This site on a Streptomyces aspartate ammonia-lyase poses a mixed chemical problem. Its short helices and loops set leucines and alanines among glutamates, arginines and glutamines, so an antibody Fv must cover greasy patches while accommodating charges of both signs. All structures and binding effects here are computed, not measured.

Target: MENSIGLVTALNPHIGYTAATDIAKEALATGRGVAELVLEKGLLPAERLQQLLRPEVLAGSGALRS

Starting Fv: VH: EVKLEESGGGLVQPGGSLKLSCAASGFTVDDYNMSWVRQTPDKRLELVAATYPQLGVTYYPDSVKGRFTISRDRAKNTLYLQMSSLKSEDTAMYYCTRAPSTTDAFFQYWGQGTLVTVSA VL: DIVMTQSQKFMSTSVGDRVTVTCKASQNIEEFLAWYQQKPGQSPKGLIYSATNRASGVPDRFIGSGSGTDFTLTISNVQSGDLAEYFCQQLFRIPLTFGAGTKLELK

Computed backbone of the complex, before any changes:
């Protein structure tokens, strides 16, 4: 369950606060992964989730403003 | 150059088990999203198992969850589908598929299929 | 589950014609739509992904279009090798569901 809170924060703009909070609570309570839960609940397409969670996207998410 | 070859299909009684294999060449099985898709006698297609290595996730629809397990052997570069508690509605041609890249979910490449018949 | 409807089970055409295969999703799937081609006696192969993008090696006479709920696959200048069954699939939400197929036949 590495960086589950960080992953939820990255997903928040895409799935919304309520869904992100619910995912975080369930991940913590059950030990299940955030990505697994997002897919199981149908909150994002697998392809989009994979794109959002790529290391280069996560590393750049608070970076320079263009 | 991408090749997928399924095997392990056959005739089995209800409640039985089979293990399907998908031998891959031209790529490493851990690097791509891969799936098992079945085509029933009426030609309908259904995804029955998928792996998303970048996410560390496997997926199963409710119709097979708890009965089917997707796995892989990196040394043999082979994807597997372990099927148990088989039912007559599991009768189908089973295809192994691979995505075009490590992040796409599209089923670009398909093997020739292996036939599974579940009959009393 | 998202239901994918291909309203035409069969379509007849002639070599050189233009045909349009339709696919309707039961809810908005954005652009997460793929098309597959299955020739008689063969396994399916990927044809179009993300509604409009041709897979590698697919001729440009295969044109995917649409977004949201209504999608089309247009085949211009139909060749005899295009006589196959065409399936759509949504990749928006699991379970990733397929249409029932449209079989393209020669007149």
């Amino acid at each position: 369950m590495e960086n589950s809170i960080g992953l939820v924060t990255a997903l928040n703009p895409h799935i919304g606060y309520t869904a992100a909070t619910d995912i975080a609570k369930e991940a913590l309570a059950t030990g299940r992964g955030v990505a697994e839960l997002v897919l199981e609940k149908g909150l994002l397409p697998a392809e989009r989730l994979q794109q959002l969670l790529r290391p280069e996207v996560l590393a750049g998410s608070g970076a320079l403003r263009s | 150059e991408v090749k997928l070859e399924e095997s392990g299909g056959g005739l089995v009684q209800p409640g039985g088990s089979l293990k399907l294999s998908c031998a891959a060449s031209g790529f490493t099985v851990d690097d791509y999203n891969m799936s098992w898709v079945r085509q029933t006698p009426d030609k309908r297609l259904e995804l029955v198992a998928a792996t998303y290595p970048q996410l560390g996730v496997t997926y199963y629809p409710d119709s097979v969850k708890g009965r089917f397990t997707i796995s892989r052997d990196r040394a043999k570069n082979t994807l597997y589908l372990q099927m148990s508690s088989l039912k007559s509605e599991d009768t189908a041609m089973y295809y192994c598929t691979r995505a075009p890249s490590t992040t796409d979910a599209f089923f670009q490449y398909w093997g020739q299929g292996t036939l599974v018949t579940v009959s009393a | 589950d998202i239901v994918m409807t291909q309203s035409q089970k069969f379509m007849s055409t002639s070599v050189g014609d233009r045909v349009t295969v339709t696919c309707k999703a039961s809810q908005n799937i954005e652009e997460f739509l793929a098309w597959y081609q299955q020739k008689p006696g063969q396994s399916p192969k990927g044809l179009i992904y993300s509604a409009t993008n041709r897979a590698s090696g697919v001729p440009d006479r295969f044109i995917g279009s649409g977004s949201g709920t209504d999608f089309t696959l247009t085949i211009s200048n139909v060749q005899s090798g295009d006589l196959a069954e065409y399936f759509c699939q949504q990749l928006f939400r699991i379970p990733l569901t397929f249409g029932a197929g449209t079989k393209l036949e020669l007149k």

Numbering is sequential along each chain. Binder residues are marked VH or VL, and unmarked residues belong to the target. The parent is the best design so far, and swaps carry forward only when a mutant replaces it.

## Mutant 1

Following Y to F at VH position 52, F to Y at VL 32 and F to V at VL 92, the complex shows impaired predicted binding. In the parent, VH Y52 (CDR-H2) rests on A46, VL F32 (CDR-L1) on P45 and R48, and VL F92 (CDR-L3) on P45. Valine may cover the proline less well, but the mutant cannot be placed reliably.

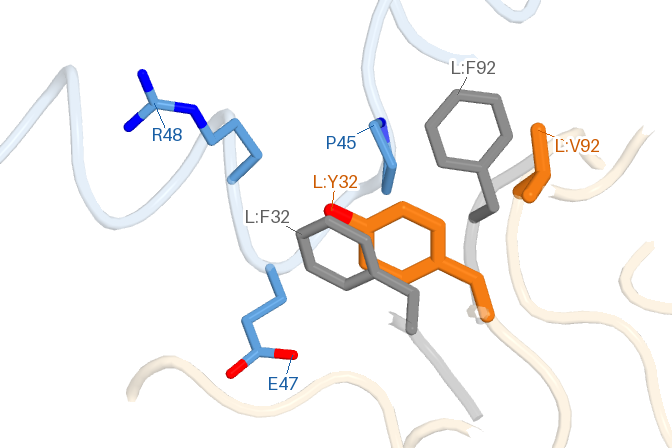
VL F32Y and F92V near P45, E47 and R48, with old side chains gray, new ones orange and target residues blue. Only one of the repeated predictions is pictured each time, with dashes for its possible hydrogen bonds; the text counts only contacts that most of the models share.

## Mutant 2

Swapping T to D at VH 103, F to Y at VL 32 and R to K at VL 93 likely makes the binder neither tighter nor looser. In the parent, VH T103 (CDR-H3) lies against R54, and VL R93 (CDR-L3) hydrogen-bonds to the G42 backbone. Aspartate could complement R54, but the mutant's pose is too uncertain to tell.

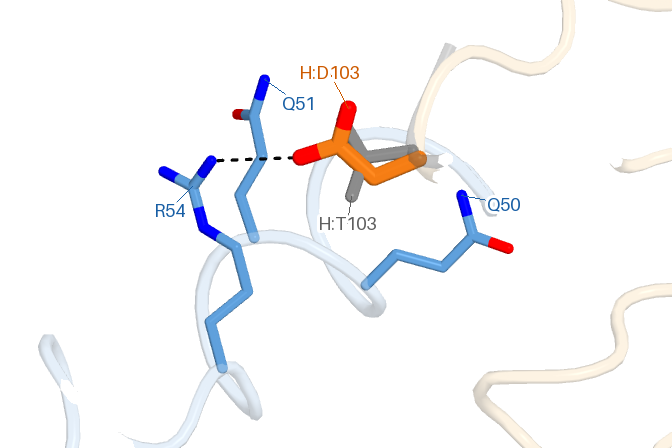
VH T103D near Q50, Q51 and R54.

## Mutant 3

Benchmarked against the parent, the mutant with Y to F at VH 52 and T to D at VH 102 ranks higher for predicted binding and replaces it. The VH 52 ring still meets A46 without its hydroxyl, and VH 102 (CDR-H3) keeps its backbone hydrogen bond to Q50. These unchanged contacts do not explain the gain.

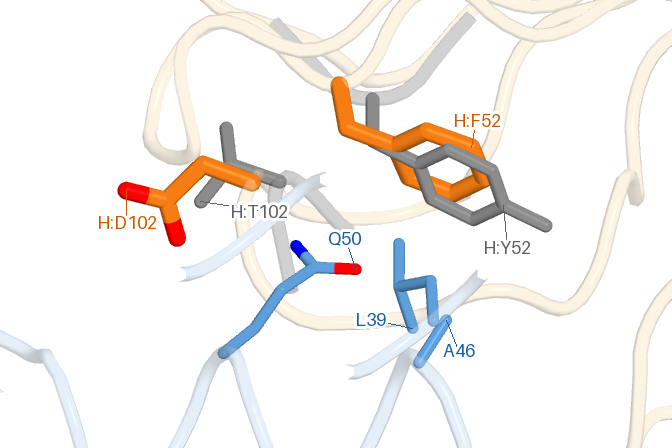
VH Y52F and T102D near L39, A46 and Q50.

## Mutant 4

Following T to N at VH 103 and A to W at VH 105, modelled binding is impaired. VH A105 (CDR-H3) only grazes A46 and E47, and tryptophan may be too large for that gap. With no dependable pose, this remains a guess.

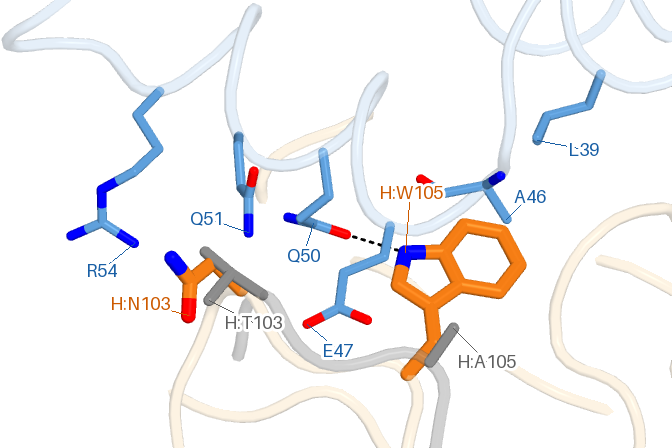
VH A105W and T103N near A46, E47, Q50 and R54.

## Mutant 5

Swapping Q to L at VH 54 and A to S at VH 105 likely leaves affinity about the same. VH 54 (CDR-H2) trades a hydrogen bond to the Q50 backbone for nonpolar contact with M1, Q50, L53 and R54, and the two may cancel. VH S105 stays marginal.

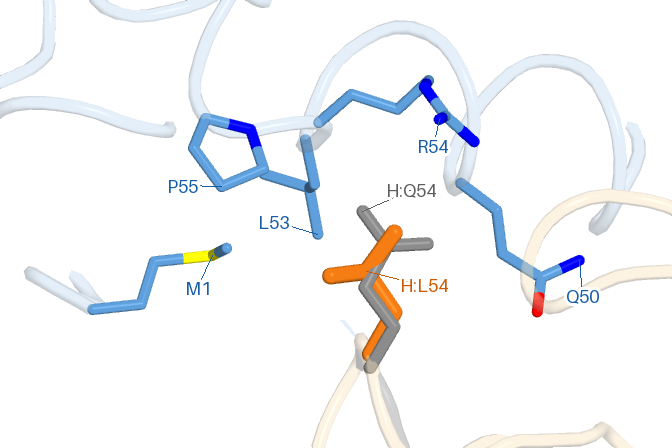
VH Q54L near M1, Q50, L53 and R54.

## Mutant 6

The mutant with D to S at VH 104, R to K at VL 93 and I to V at VL 94 ranks above the parent for predicted binding and succeeds it. VH D104 (CDR-H3) sits close to E47, so neutral serine plausibly relieves repulsion. In CDR-L3, VL K93 stays against G42, while VL V94 keeps L39 and adds E40. VH F52 also gains L39.

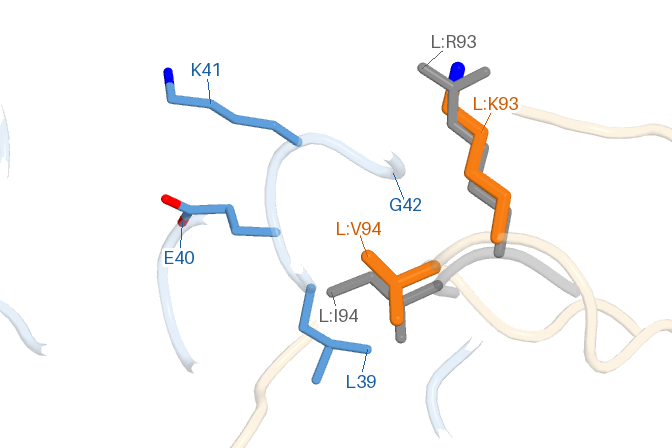
VL I94V and R93K near L39, E40 and G42.

## Mutant 7

Following S to N at VH 104 and K to N at VL 93, computed binding is impaired. VH 104 still brushes E47 and Q50, and VL 93 still meets G42, so the contacts offer no explanation.

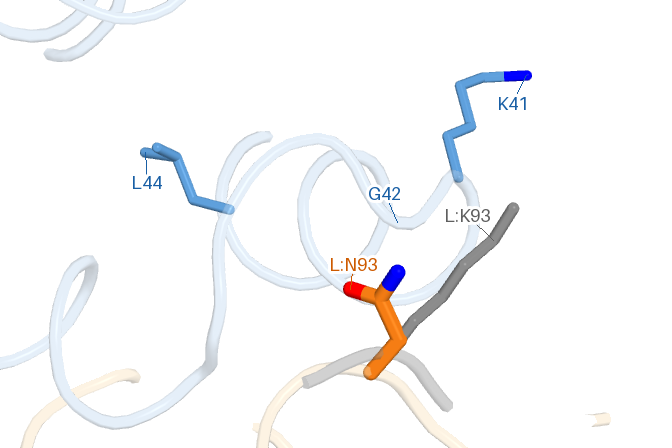
VL K93N near K41, G42 and L44.

## Mutant 8

Swapping L to R at VL 91 and F to A at VL 92 likely makes a much looser binder. Both CDR-L3 residues face P45, VL L91 only lightly. A long charged side chain may fit poorly here, though no trustworthy pose emerges to check this.

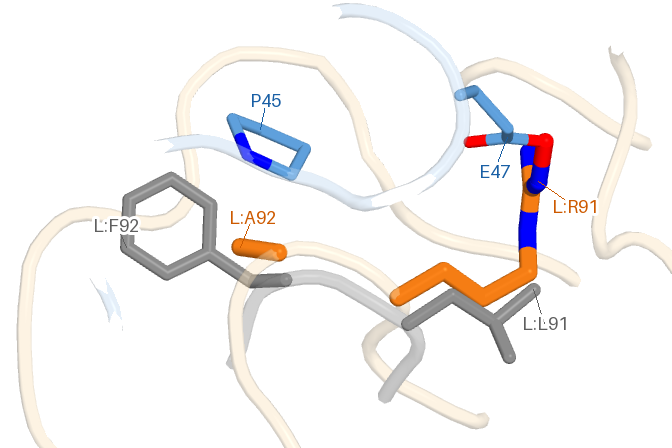
VL L91R and F92A near P45 and E47.

## Mutant 9

Against the parent, the mutant with D to S at VH 102, E to K at VL 31 and V to I at VL 94 ranks lower for predicted binding. By now VH D102 forms a salt bridge with R54, which serine cannot, offering only a backbone hydrogen bond to Q50. VL 31 (CDR-L1) makes no lasting contact, and VL 94 keeps its partners. The VH K65 bridge to E40 and the VH F52 contact with L39 also go. Lost charge pairing is a plausible cause.

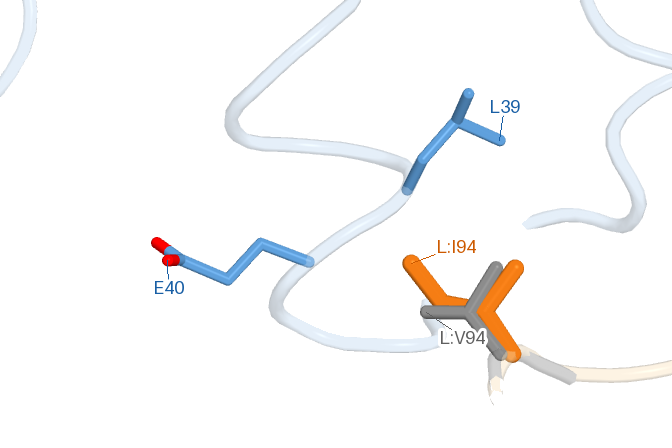
VL V94I near L39 and E40.

## Mutant 10

Following F to I at VH 52, L to Y at VH 55, T to H at VH 103 and F to Y at VL 32, predicted binding is greatly impaired. The parent's VH L55 (CDR-H2) nestles among A35, L49, Q50 and L53, where tyrosine may be too bulky. The mutant's placement is uncertain, and any of the swaps could contribute.

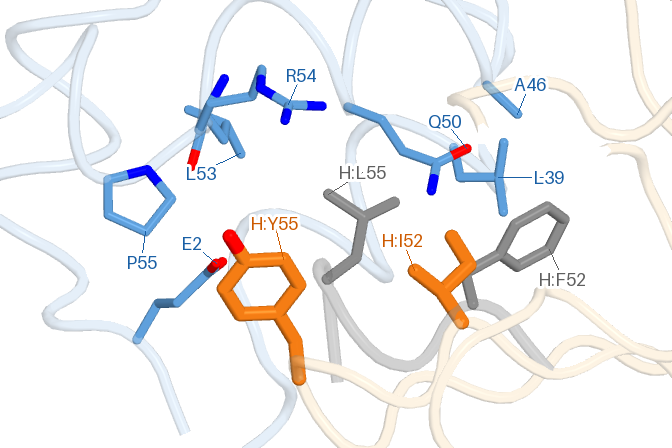
VH L55Y and F52I, laid onto the parent's pose, near L39, A46, Q50 and L53.

## Mutant 11

Swapping Q to I at VH 54 and F to Y at VL 32 likely makes a tighter binder, which becomes the parent. VH I54 gives up the backbone hydrogen bond and lies against Q50 and R54, while VH F52 gains Q50. VL Y32 keeps P45, but both it and VL E30 lose R48. Closer fit around Q50 may outweigh these losses, although leucine at VH 54 brings no gain in mutant 5.

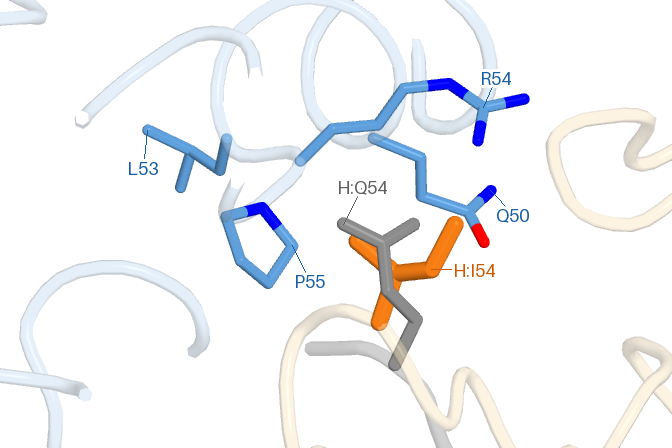
VH Q54I near Q50, L53 and R54.

## Mutant 12

Benchmarked against the parent, the mutant with T to D at VH 103, A to F at VL 55 and F to A at VL 92 ranks far lower for predicted binding. The pose shifts. VH D103 touches R54 without a salt bridge and loses threonine's hold on Q50 and Q51. VL A92 only skims L44 and P45, and VL 55 (CDR-L2) makes no stable contact. Removing the VL 92 ring with nothing to compensate may unseat the binder.

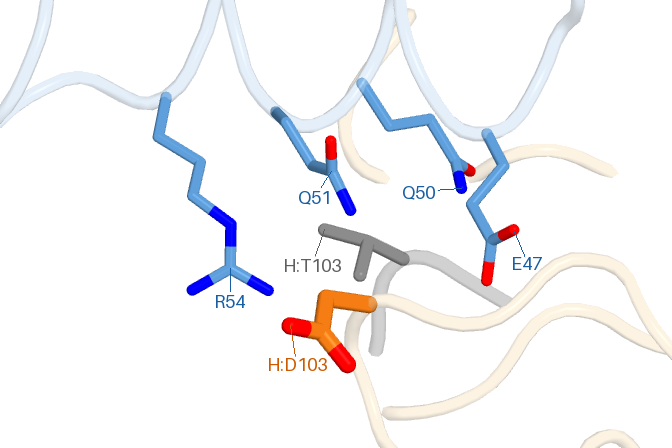
VH T103D near E47, Q50, Q51 and R54.

## Mutant 13

Following T to D at VH 103, L to Y at VL 91, F to A at VL 92 and L to F at VL 96, predicted binding improves, giving a new parent. VH D103 keeps the backbone hydrogen bond to Q50 and forms a salt bridge with R54. In CDR-L3, VL Y91 reaches E47, VL F96 newly covers A46, and VL A92 hydrogen-bonds to A46, backbone to backbone. E47 also gains hydrogen bonds from VH S104 and the VH A105 backbone, while VH F52 leaves A46 and Q50.

Two of these swaps also occur in mutant 12, so context matters. The new rings may supply the support that a small VL 92 needs.

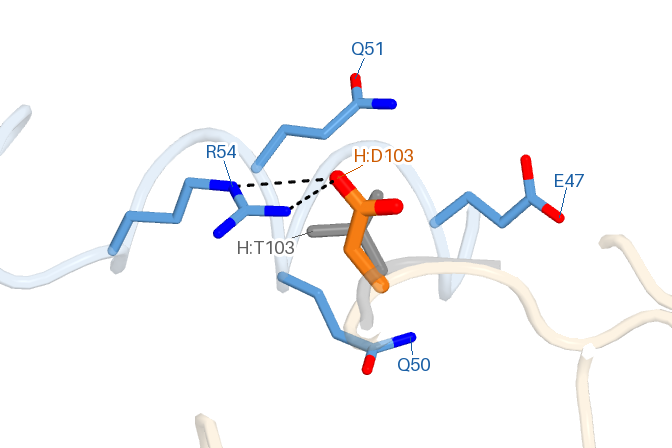
VH T103D beside E47, Q50, Q51 and R54.

## Mutant 14

Four VH swaps, I to R at 54, L to V at 55, Y to Q at 59 and F to Y at 106, likely make a much looser binder. VH R54 hydrogen-bonds to the Q50 and L53 backbones but brings its charge close to the target's own R54. The shorter VH V55 loses A35 and L49, VH Q59 (CDR-H2) loses tyrosine's contact with E40, and VH 106 (CDR-H3) drifts off E47. Repulsion and thinner packing probably both count.

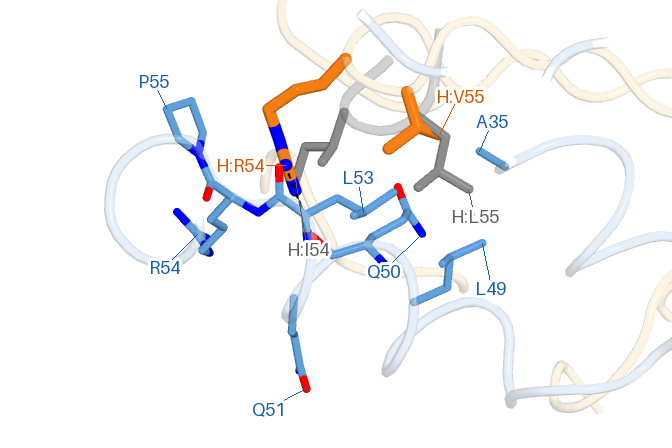
VH L55V and I54R near A35, L49, Q50, L53 and R54.

## Mutant 15

Against the parent, the mutant with Y to W at VH 59 and F to V at VL 96 ranks far lower for predicted binding. Tryptophan may crowd E40, and valine may not reach A46, but the pose is too doubtful to confirm either.

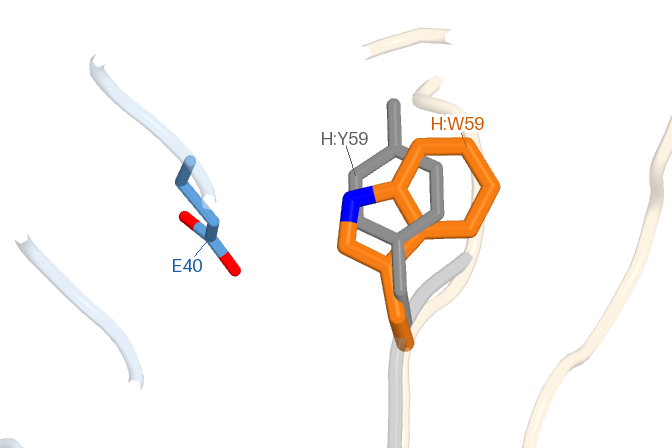
VH Y59W, laid onto the parent's pose, near E40.

## Mutant 16

Following Y to I at VH 59 and A to L at VL 92, modelled binding is impaired. VH I59 leaves E40 and just grazes L39. VL L92 touches P45 but loses the backbone bond to A46, suggesting that bulk here holds the main chains apart in this parent. VH D103 also packs less against Q51 and R54.

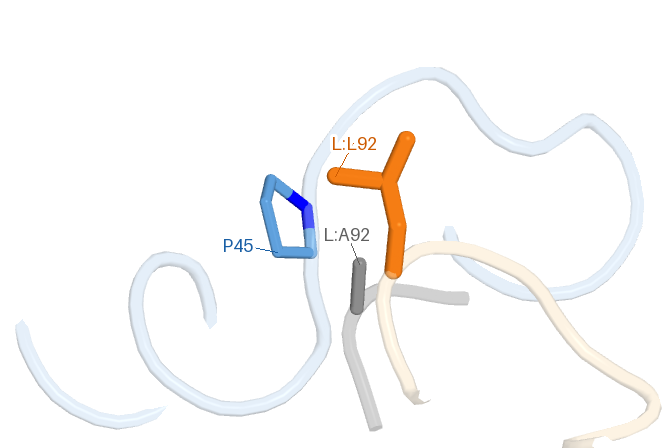
VL A92L near P45.

## Mutant 17

Swapping S to Y at VH 104, E to K at VL 30 and Y to F at VL 91 likely makes a much looser binder. VH Y104 lies against E47 without serine's hydrogen bond, VL F91 scarcely reaches E47, and VL 30 (CDR-L1) loses its slight touch on P45. The CDR-L3 hydrogen bonds to A46 and G42 vanish too, so disturbing the fit around E47 may loosen its neighbours.

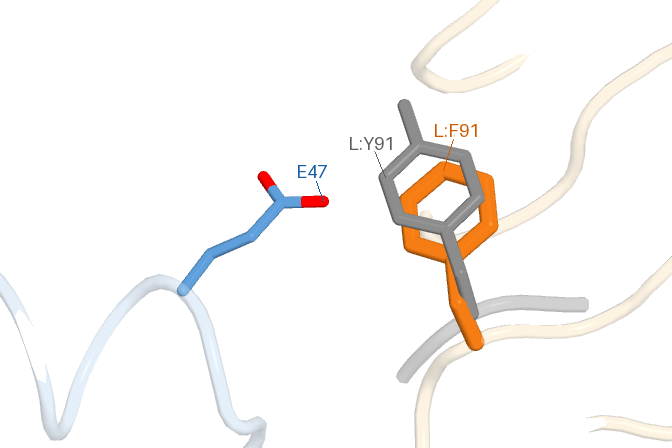
VL Y91F near E47.

## What the target wants

Mutant 13 is the best design overall. It is predicted to bind far better than the start, with a moderately confident interface.

Final Fv: VH: EVKLEESGGGLVQPGGSLKLSCAASGFTVDDYNMSWVRQTPDKRLELVAATFPILGVTYYPDSVKGRFTISRDRAKNTLYLQMSSLKSEDTAMYYCTRAPSDDSAFFQYWGQGTLVTVSA VL: DIVMTQSQKFMSTSVGDRVTVTCKASQNIEEYLAWYQQKPGQSPKGLIYSATNRASGVPDRFIGSGSGTDFTLTISNVQSGDLAEYFCQQYAKVPFTFGAGTKLELK

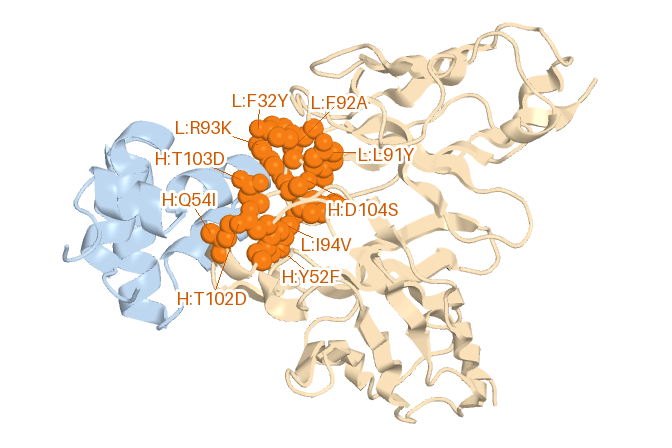
The final complex, with the target pale blue, the binder pale orange and side chains that differ from the start as orange spheres.

No swap is tested alone, so these preferences are inferred from combinations. The predictions favor aspartates at VH 102 and 103 to pair with R54, and a small neutral hydrogen-bond donor at VH 104 for E47. They favor nonpolar CDR-H2 side chains, with VH F52 on L39, VH I54 on Q50 and R54, and VH L55 and V57 around A35. VH Y59 covers E40, and VH N33 hydrogen-bonds to Q50.

In VL, they favor rings at 32, 91 and 96 around P45, A46 and E47, together with an alanine at 92 whose backbone can reach A46. VL K93 holds G42, and VL V94 covers L39.

The predictions argue against like charges beside E47 or R54, bulk at VH 104 or 105, replacing VH L55 or Y59, and shrinking VL 92 without the neighbouring rings at VL 91 and 96.